The target was the uncharacterized protein YtiA from Escherichia coli.

Target sequence: MKEFLFLFHSTVGVIQTRKALQAAGMTFRVSDIPRDLRGGCGLCIWLTCPPGEEIQWVIPGLTESIYCQQDGVWRCIAHYGVSPR

Starting binder sequence: NLKMKIVKLMGLGGPAYLIFMSDGNVYYIYDGKVTRLYYSKENKEEFKEKLKKLLIDFFGNEELAEDAADIIAEMIDRFLEKAKAQ

Here is the predicted structure of the unmutated complex.
Amino acid sequence: MKEFLFLFHSTVGVIQTRKALQAAGMTFRVSDIPRDLRGGCGLCIWLTCPPGEEIQWVIPGLTESIYCQQDGVWRCIAHYGVSPR
Amino acid sequence: NLKMKIVKLMGLGGPAYLIFMSDGNVYYIYDGKVTRLYYSKENKEEFKEKLKKLLIDFFGNEELAEDAADIIAEMIDRFLEKAKAQ
């Protein structure tokens, strides 16, 4: 089990991803984004799951990126651009 | 000592802000308007209903607004617990 941090292009992504995670009974929480990762006060999701299972929760157009933290170091494991449509 | 947390909601019509105060005051700032709400464990359901009505304008969607109000109430609970412990 590992913690993954999901960032989103908008708050709709947070809400829809939370809804999917909640329905599946996953271990997660919504919080403000850690300041050492990104400035500002937007929302993010921390997900706890086996490594490799985190990518199934990506929503095209809404999920911006996924990070993990190892020994105090942020590692970006996926990044998704804004879909034009 | 009064503590504060600022939460930003990001949407297509521009941002909205929520300011949580450790005395239970909550300020919703959107579209040039400030709305003051009060949160306590005793009035949690009333608070969520009032916040949902404001968030319908922000999200354009009642289901999204309801889900967001649930998220915000949970965040306020955690904020107040942390503020009390300090």

All structures and binding changes described here were predicted by a computational model, and none was observed in an experiment.

Round 1 made the substitution M10Q in a binder loop, and the prediction was that it left binding about the same. Met10 had hydrogen bonded to target Thr11 through its backbone, and Gln10 kept those bonds, although binder Phe59 lost its packing against target Val12. Main-chain bonds can survive a change of side chain, which probably explained the tolerance. The starting design remained the current lead.

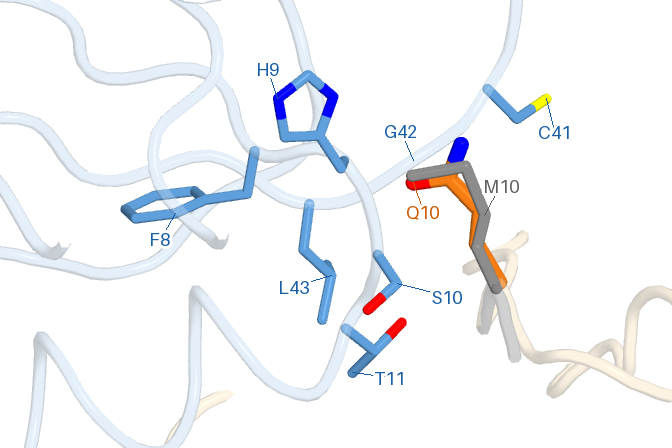
M10Q, with the old side chain in gray, the new one in orange, and target residues including Phe8, Ser10, Thr11 and Cys41 in blue. Here and below, any dashes link polar atoms that lie close in one sampled model; the discussion ignores those that don't recur across predictions.

Round 2 built V7M+E63Q+D67W from the current lead, and this variant was predicted to be a far weaker binder. In the lead, Val7 on the first strand rested against target Leu43, while Glu63 and Asp67 on the second helix formed salt bridges with target Lys19. Asp67 also packed against target Ile15. The variant could not be placed reliably on the target, so its contacts were unknown. Removing both acidic partners of a lysine while adding bulk was a plausible cause, but no single substitution could be blamed.

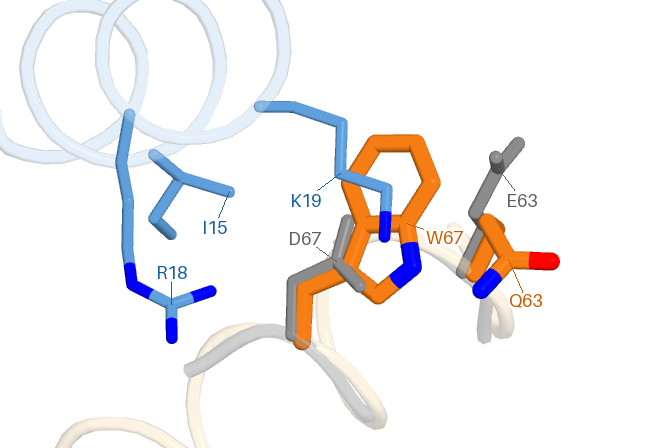
D67W and E63Q with target Ile15, Arg18 and Lys19.

Round 3 tried M10H+D67L+I71W, which, according to the model, probably lowered affinity sharply. Again no trustworthy arrangement of the complex emerged. Binder Ile71, on the second helix, had fitted among target Ile15, Arg18 and Val30, where a tryptophan may have been too large. Leucine at binder position 67 also could not supply the salt bridge to target Lys19. These effects could not be separated from that of the loop substitution.

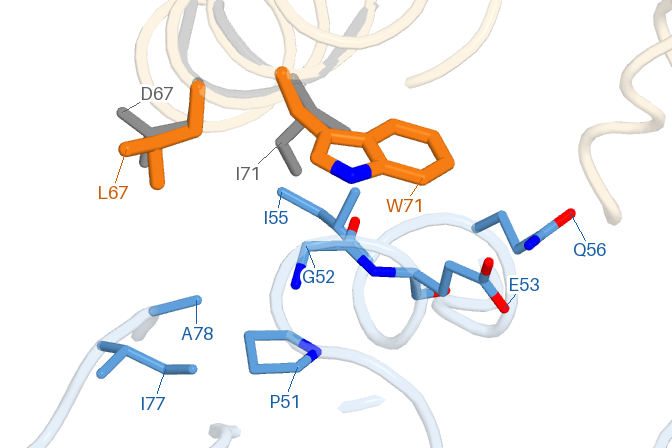
I71W and D67L, with the old binder laid onto the new pose, beside target residues including Pro51, Glu53, Ile55 and Gln56.

In round 4, the L12N+A73V+F79W variant held the target about as strongly as the current lead, by prediction. Binder position 12 lay in a loop and positions 73 and 79 in the second helix, and none made a lasting target contact before or after. The substitutions were not kept.

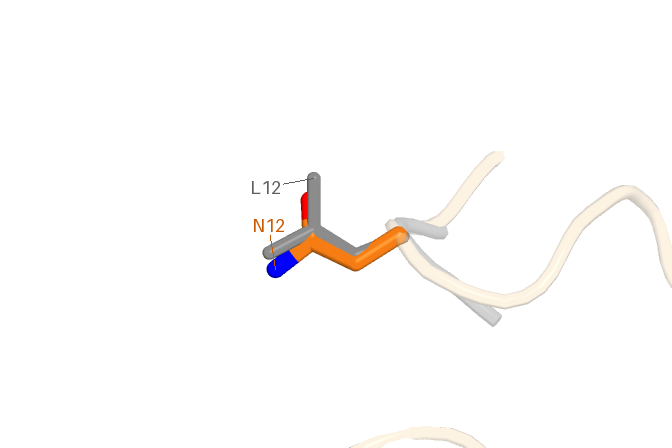
L12N, with no target residue near enough to be drawn.

Round 5 introduced E63Q+D70E+R78Q along the second helix, and in the calculation the set appeared neutral. Binder Gln63 only grazed target Lys19 in place of the former salt bridge, and Gln78 gave up the hydrogen bond that arginine had made to the backbone of target Val30. Position 70 stayed at the fringe of target Arg18, while binder Glu74 lost its salt bridge to that residue. These polar contacts therefore seemed to contribute little, perhaps because water competes well for such groups. The lead was unchanged.

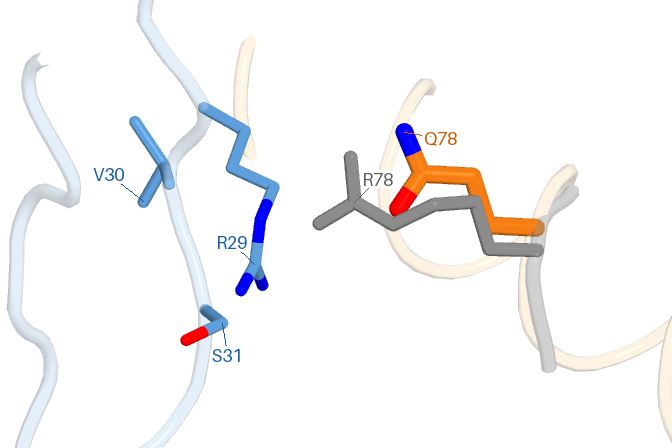
R78Q with target Arg29, Val30 and Ser31.

Round 6 built I6V+M10K+L64Y, and the variant was predicted to be the stronger binder. On the binder's first strand, Val6 packed against target Cys41, which Ile6 had hardly reached. Binder Lys10 kept the backbone bonds to target Thr11, and added packing against target Ser10 and a hydrogen bond to the backbone of target Phe8. On the second helix, Leu64 had contacted only target Ile15, whereas Tyr64 covered target Val12, Ile15 and Gln16 and hydrogen bonded to Gln16.

Tyrosine offers a broad ring with a polar tip, which plausibly suited this partly hydrophobic, partly polar target helix, and lysine can reach out to donate a hydrogen bond. All three positions gained contacts, so the credit belonged to the set. It became the current lead.

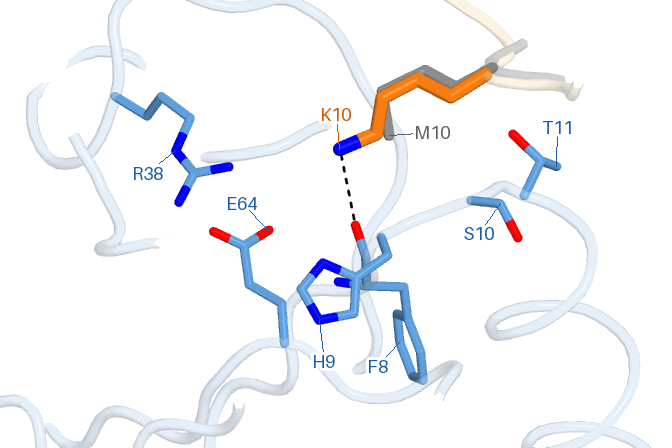
M10K with target Phe8, His9, Ser10, Thr11, Arg38 and Glu64.

Round 7 tested F20L+D70E+I72V, which the model suggested did little to affinity. Binder positions 20, on the second strand, and 72, on the second helix, had no persistent target contact in either form, and Glu70 merely brushed target Arg18, as aspartate had. A backbone hydrogen bond between binder Lys8 and target Cys41 disappeared without an evident net cost. The set was not carried forward.

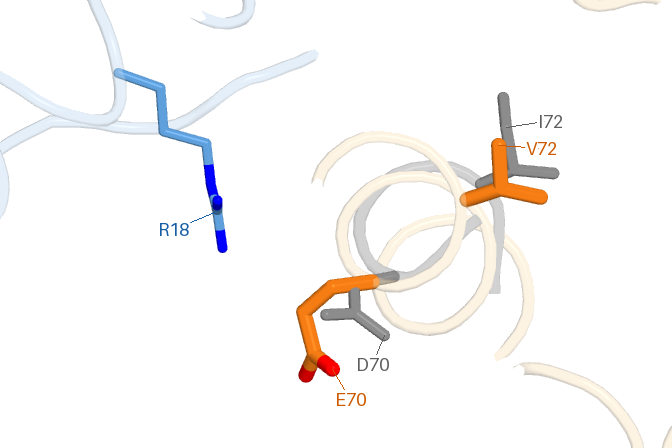
D70E and I72V with target Arg18.

In round 8, with R78E alone, the computed bond with the target was about as strong as in the current lead. The hydrogen bond to target Val30 was lost, as was the bridge from binder Glu63 to target Lys19, while binder Leu12 picked up a contact with target Arg85. Even charge reversal was tolerated, which reinforced the inference that binder Arg78 was dispensable. The lead stayed as it was.

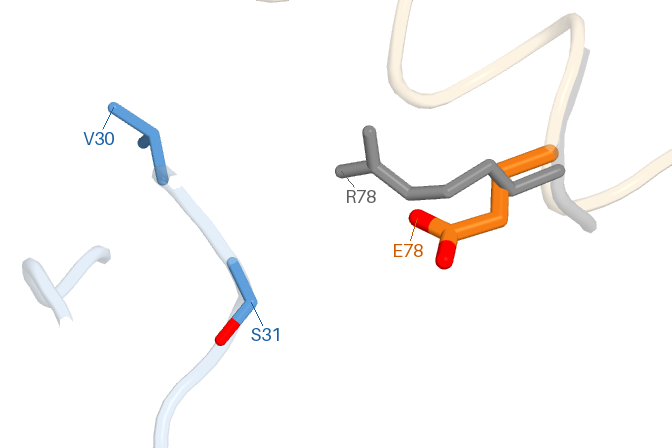
R78E with target Val30 and Ser31.

Round 9 combined D70E+M75L+R78E, which appeared to boost predicted binding. Binder Met75, on the second helix, had packed against target Ser31, Asp32 and Leu43, whereas Leu75 made only glancing contact with target Val30, Ser31 and Leu43. Binder Glu70 remained marginal to target Arg18, Glu78 made no regular contact, and Glu63 again lost its salt bridge.

The contacts did not explain the gain. The neutral results of earlier variants containing D70E or R78E hinted at M75L, but it was never tested alone, and the combination may have mattered. All three substitutions entered the current lead.

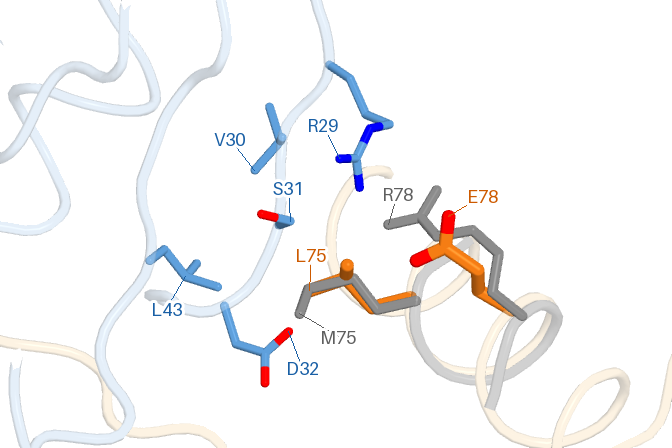
M75L and R78E with target Arg29, Val30, Ser31, Asp32 and Leu43.

Round 10 built E74D from that lead, and the model made it the stronger binder. Binder Glu74 had by then only skimmed target Arg18, and the shorter Asp74 had no steady partner on the target. Elsewhere, binder Val6 regained its packing against target Cys41, and binder Glu63 its bridge to target Lys19. The benefit belonged to this one helix substitution but seemed indirect, perhaps through a small shift in how the binder sat. This variant became the current lead.

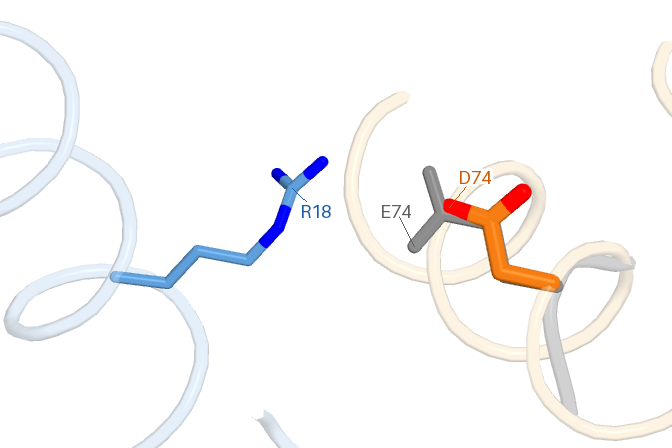
E74D with target Arg18.

Round 11 made Y28F on the binder's third strand, which probably did not alter affinity, according to the model. Neither ring engaged the target. Binder Ala68 gained packing against target Ile15, while binder Lys10 lost its contact with target Ser10 and the Glu63 bridge opened again. The substitution was not kept.

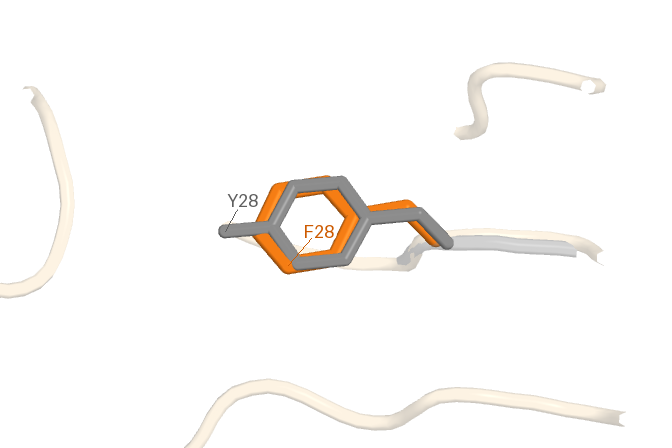
Y28F, with no target residue close enough to appear.

In round 12, the V7M+F59V+I71D variant had a far weaker predicted hold on the target than the current lead. All three binder sites had supplied hydrophobic packing: Val7 against target Leu43, Phe59 of the first helix against target Thr11, Val12 and Ile15, and Ile71 against target Arg18 and Val30. No dependable binding geometry was found for the variant. Shrinking the aromatic side chain may have left a gap, and aspartate is costly to bury, even near an arginine. V7M had now appeared in two large losses, though never by itself.

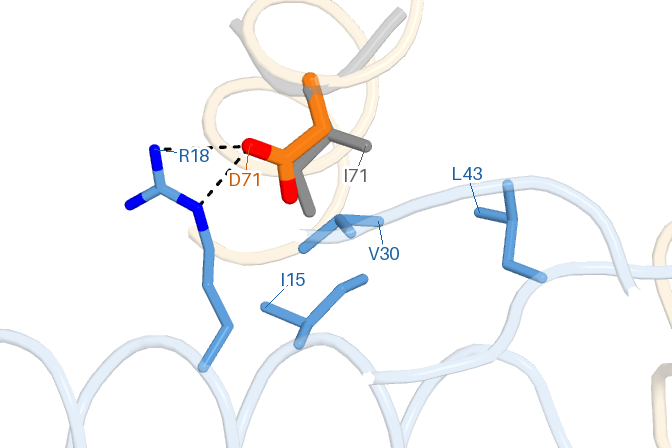
I71D with target Ile15, Arg18, Val30 and Leu43.

Round 13 tried K10N+Y64L+L75M, which appeared to compromise predicted binding severely. Binder Asn10 kept the bonds to target Thr11 but exchanged the contacts with target Phe8 and Ser10 for a hydrogen bond to the backbone of target Cys41. Binder Leu64 still touched target Val12 and Ile15 but lost Gln16, and binder Met75 packed against target Leu43. Although binder Ala68 gained contact with target Ile15, binder Val6 and Lys8 both let go of target Cys41, suggesting a disturbed strand pairing. The lead was retained.

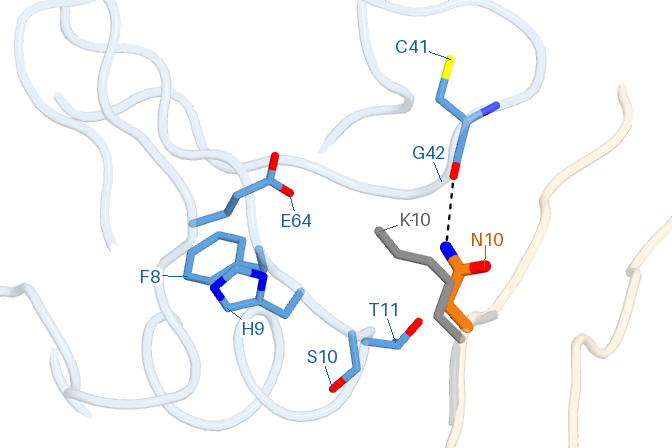
K10N with target residues including Phe8, Ser10, Thr11 and Cys41.

Round 14 built K10M+Y64L+L75M from the current lead, restoring three starting residues, and the variant was predicted to be the weaker binder. Binder Met10 kept only the bonds to target Thr11, and Leu64, Met75 and Ala68 made the same contacts as in round 13. Binder Glu63 lost its bridge, and Ile71 its packing against target Val30. This variant differed from the previous one only at position 10, so its milder loss suggested that asparagine fitted worse than methionine, possibly by competing with the binder's strand for target Cys41.

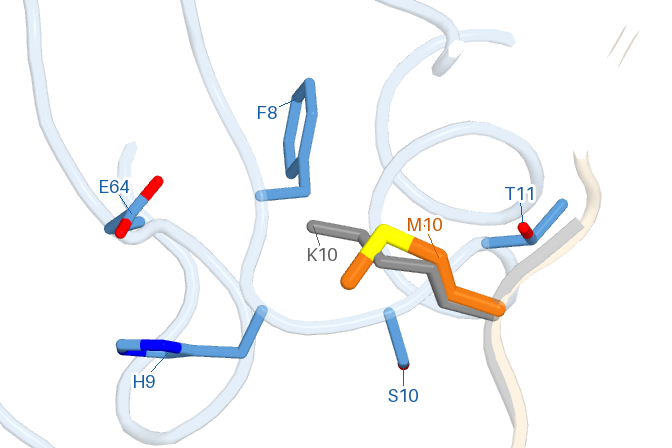
K10M with target Phe8, His9, Ser10, Thr11 and Glu64.

The best design overall was the lead from round 10, carrying I6V+M10K+L64Y+D70E+E74D+M75L+R78E. It was predicted to bind far better than the starting design, with a confidently modelled interface.

Final binder sequence: NLKMKVVKLKGLGGPAYLIFMSDGNVYYIYDGKVTRLYYSKENKEEFKEKLKKLLIDFFGNEEYAEDAAEIIADLIDEFLEKAKAQ

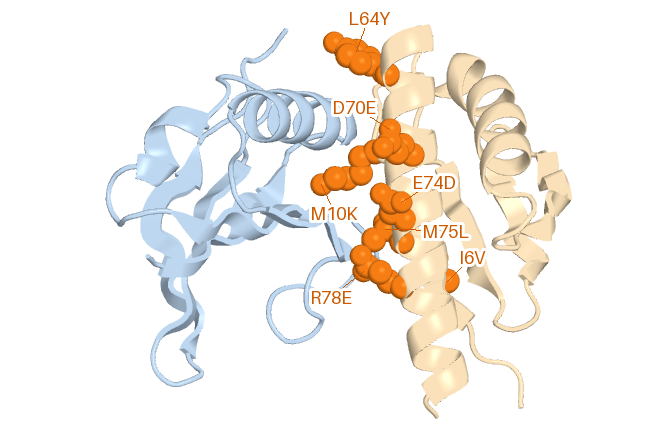
The whole final complex, with the target in pale blue, the binder in pale orange, and side chains that differ from the start as orange spheres.

The predictions favored a binder whose first strand lay along target Cys41 and Leu43, using valines at positions 6 and 7 and the backbone of Lys8, with binder Lys5 paired to target Asp32. They favored hydrophobic cover for the target helix around Val12 and Ile15, provided by binder Phe59 and Tyr64, with Ile71 against target Arg18 and Val30. Lysine at binder position 10 and tyrosine at 64, tested together, added hydrogen bonds to target Phe8 and Gln16, even though the lysine sat near the like charge of target Arg38. Acidic binder residues faced target Lys19, with Asp67 present in every lead and Glu63 apparently more expendable.

Farther along the binder's second helix, the predictions preferred Asp74 and a set containing Leu75 despite their sparse contacts, and did not require Arg78. They disfavored asparagine at position 10 in the background tested, along with combinations that lengthened Val7, shrank Phe59, made position 67 hydrophobic, or put great bulk or a negative charge at position 71.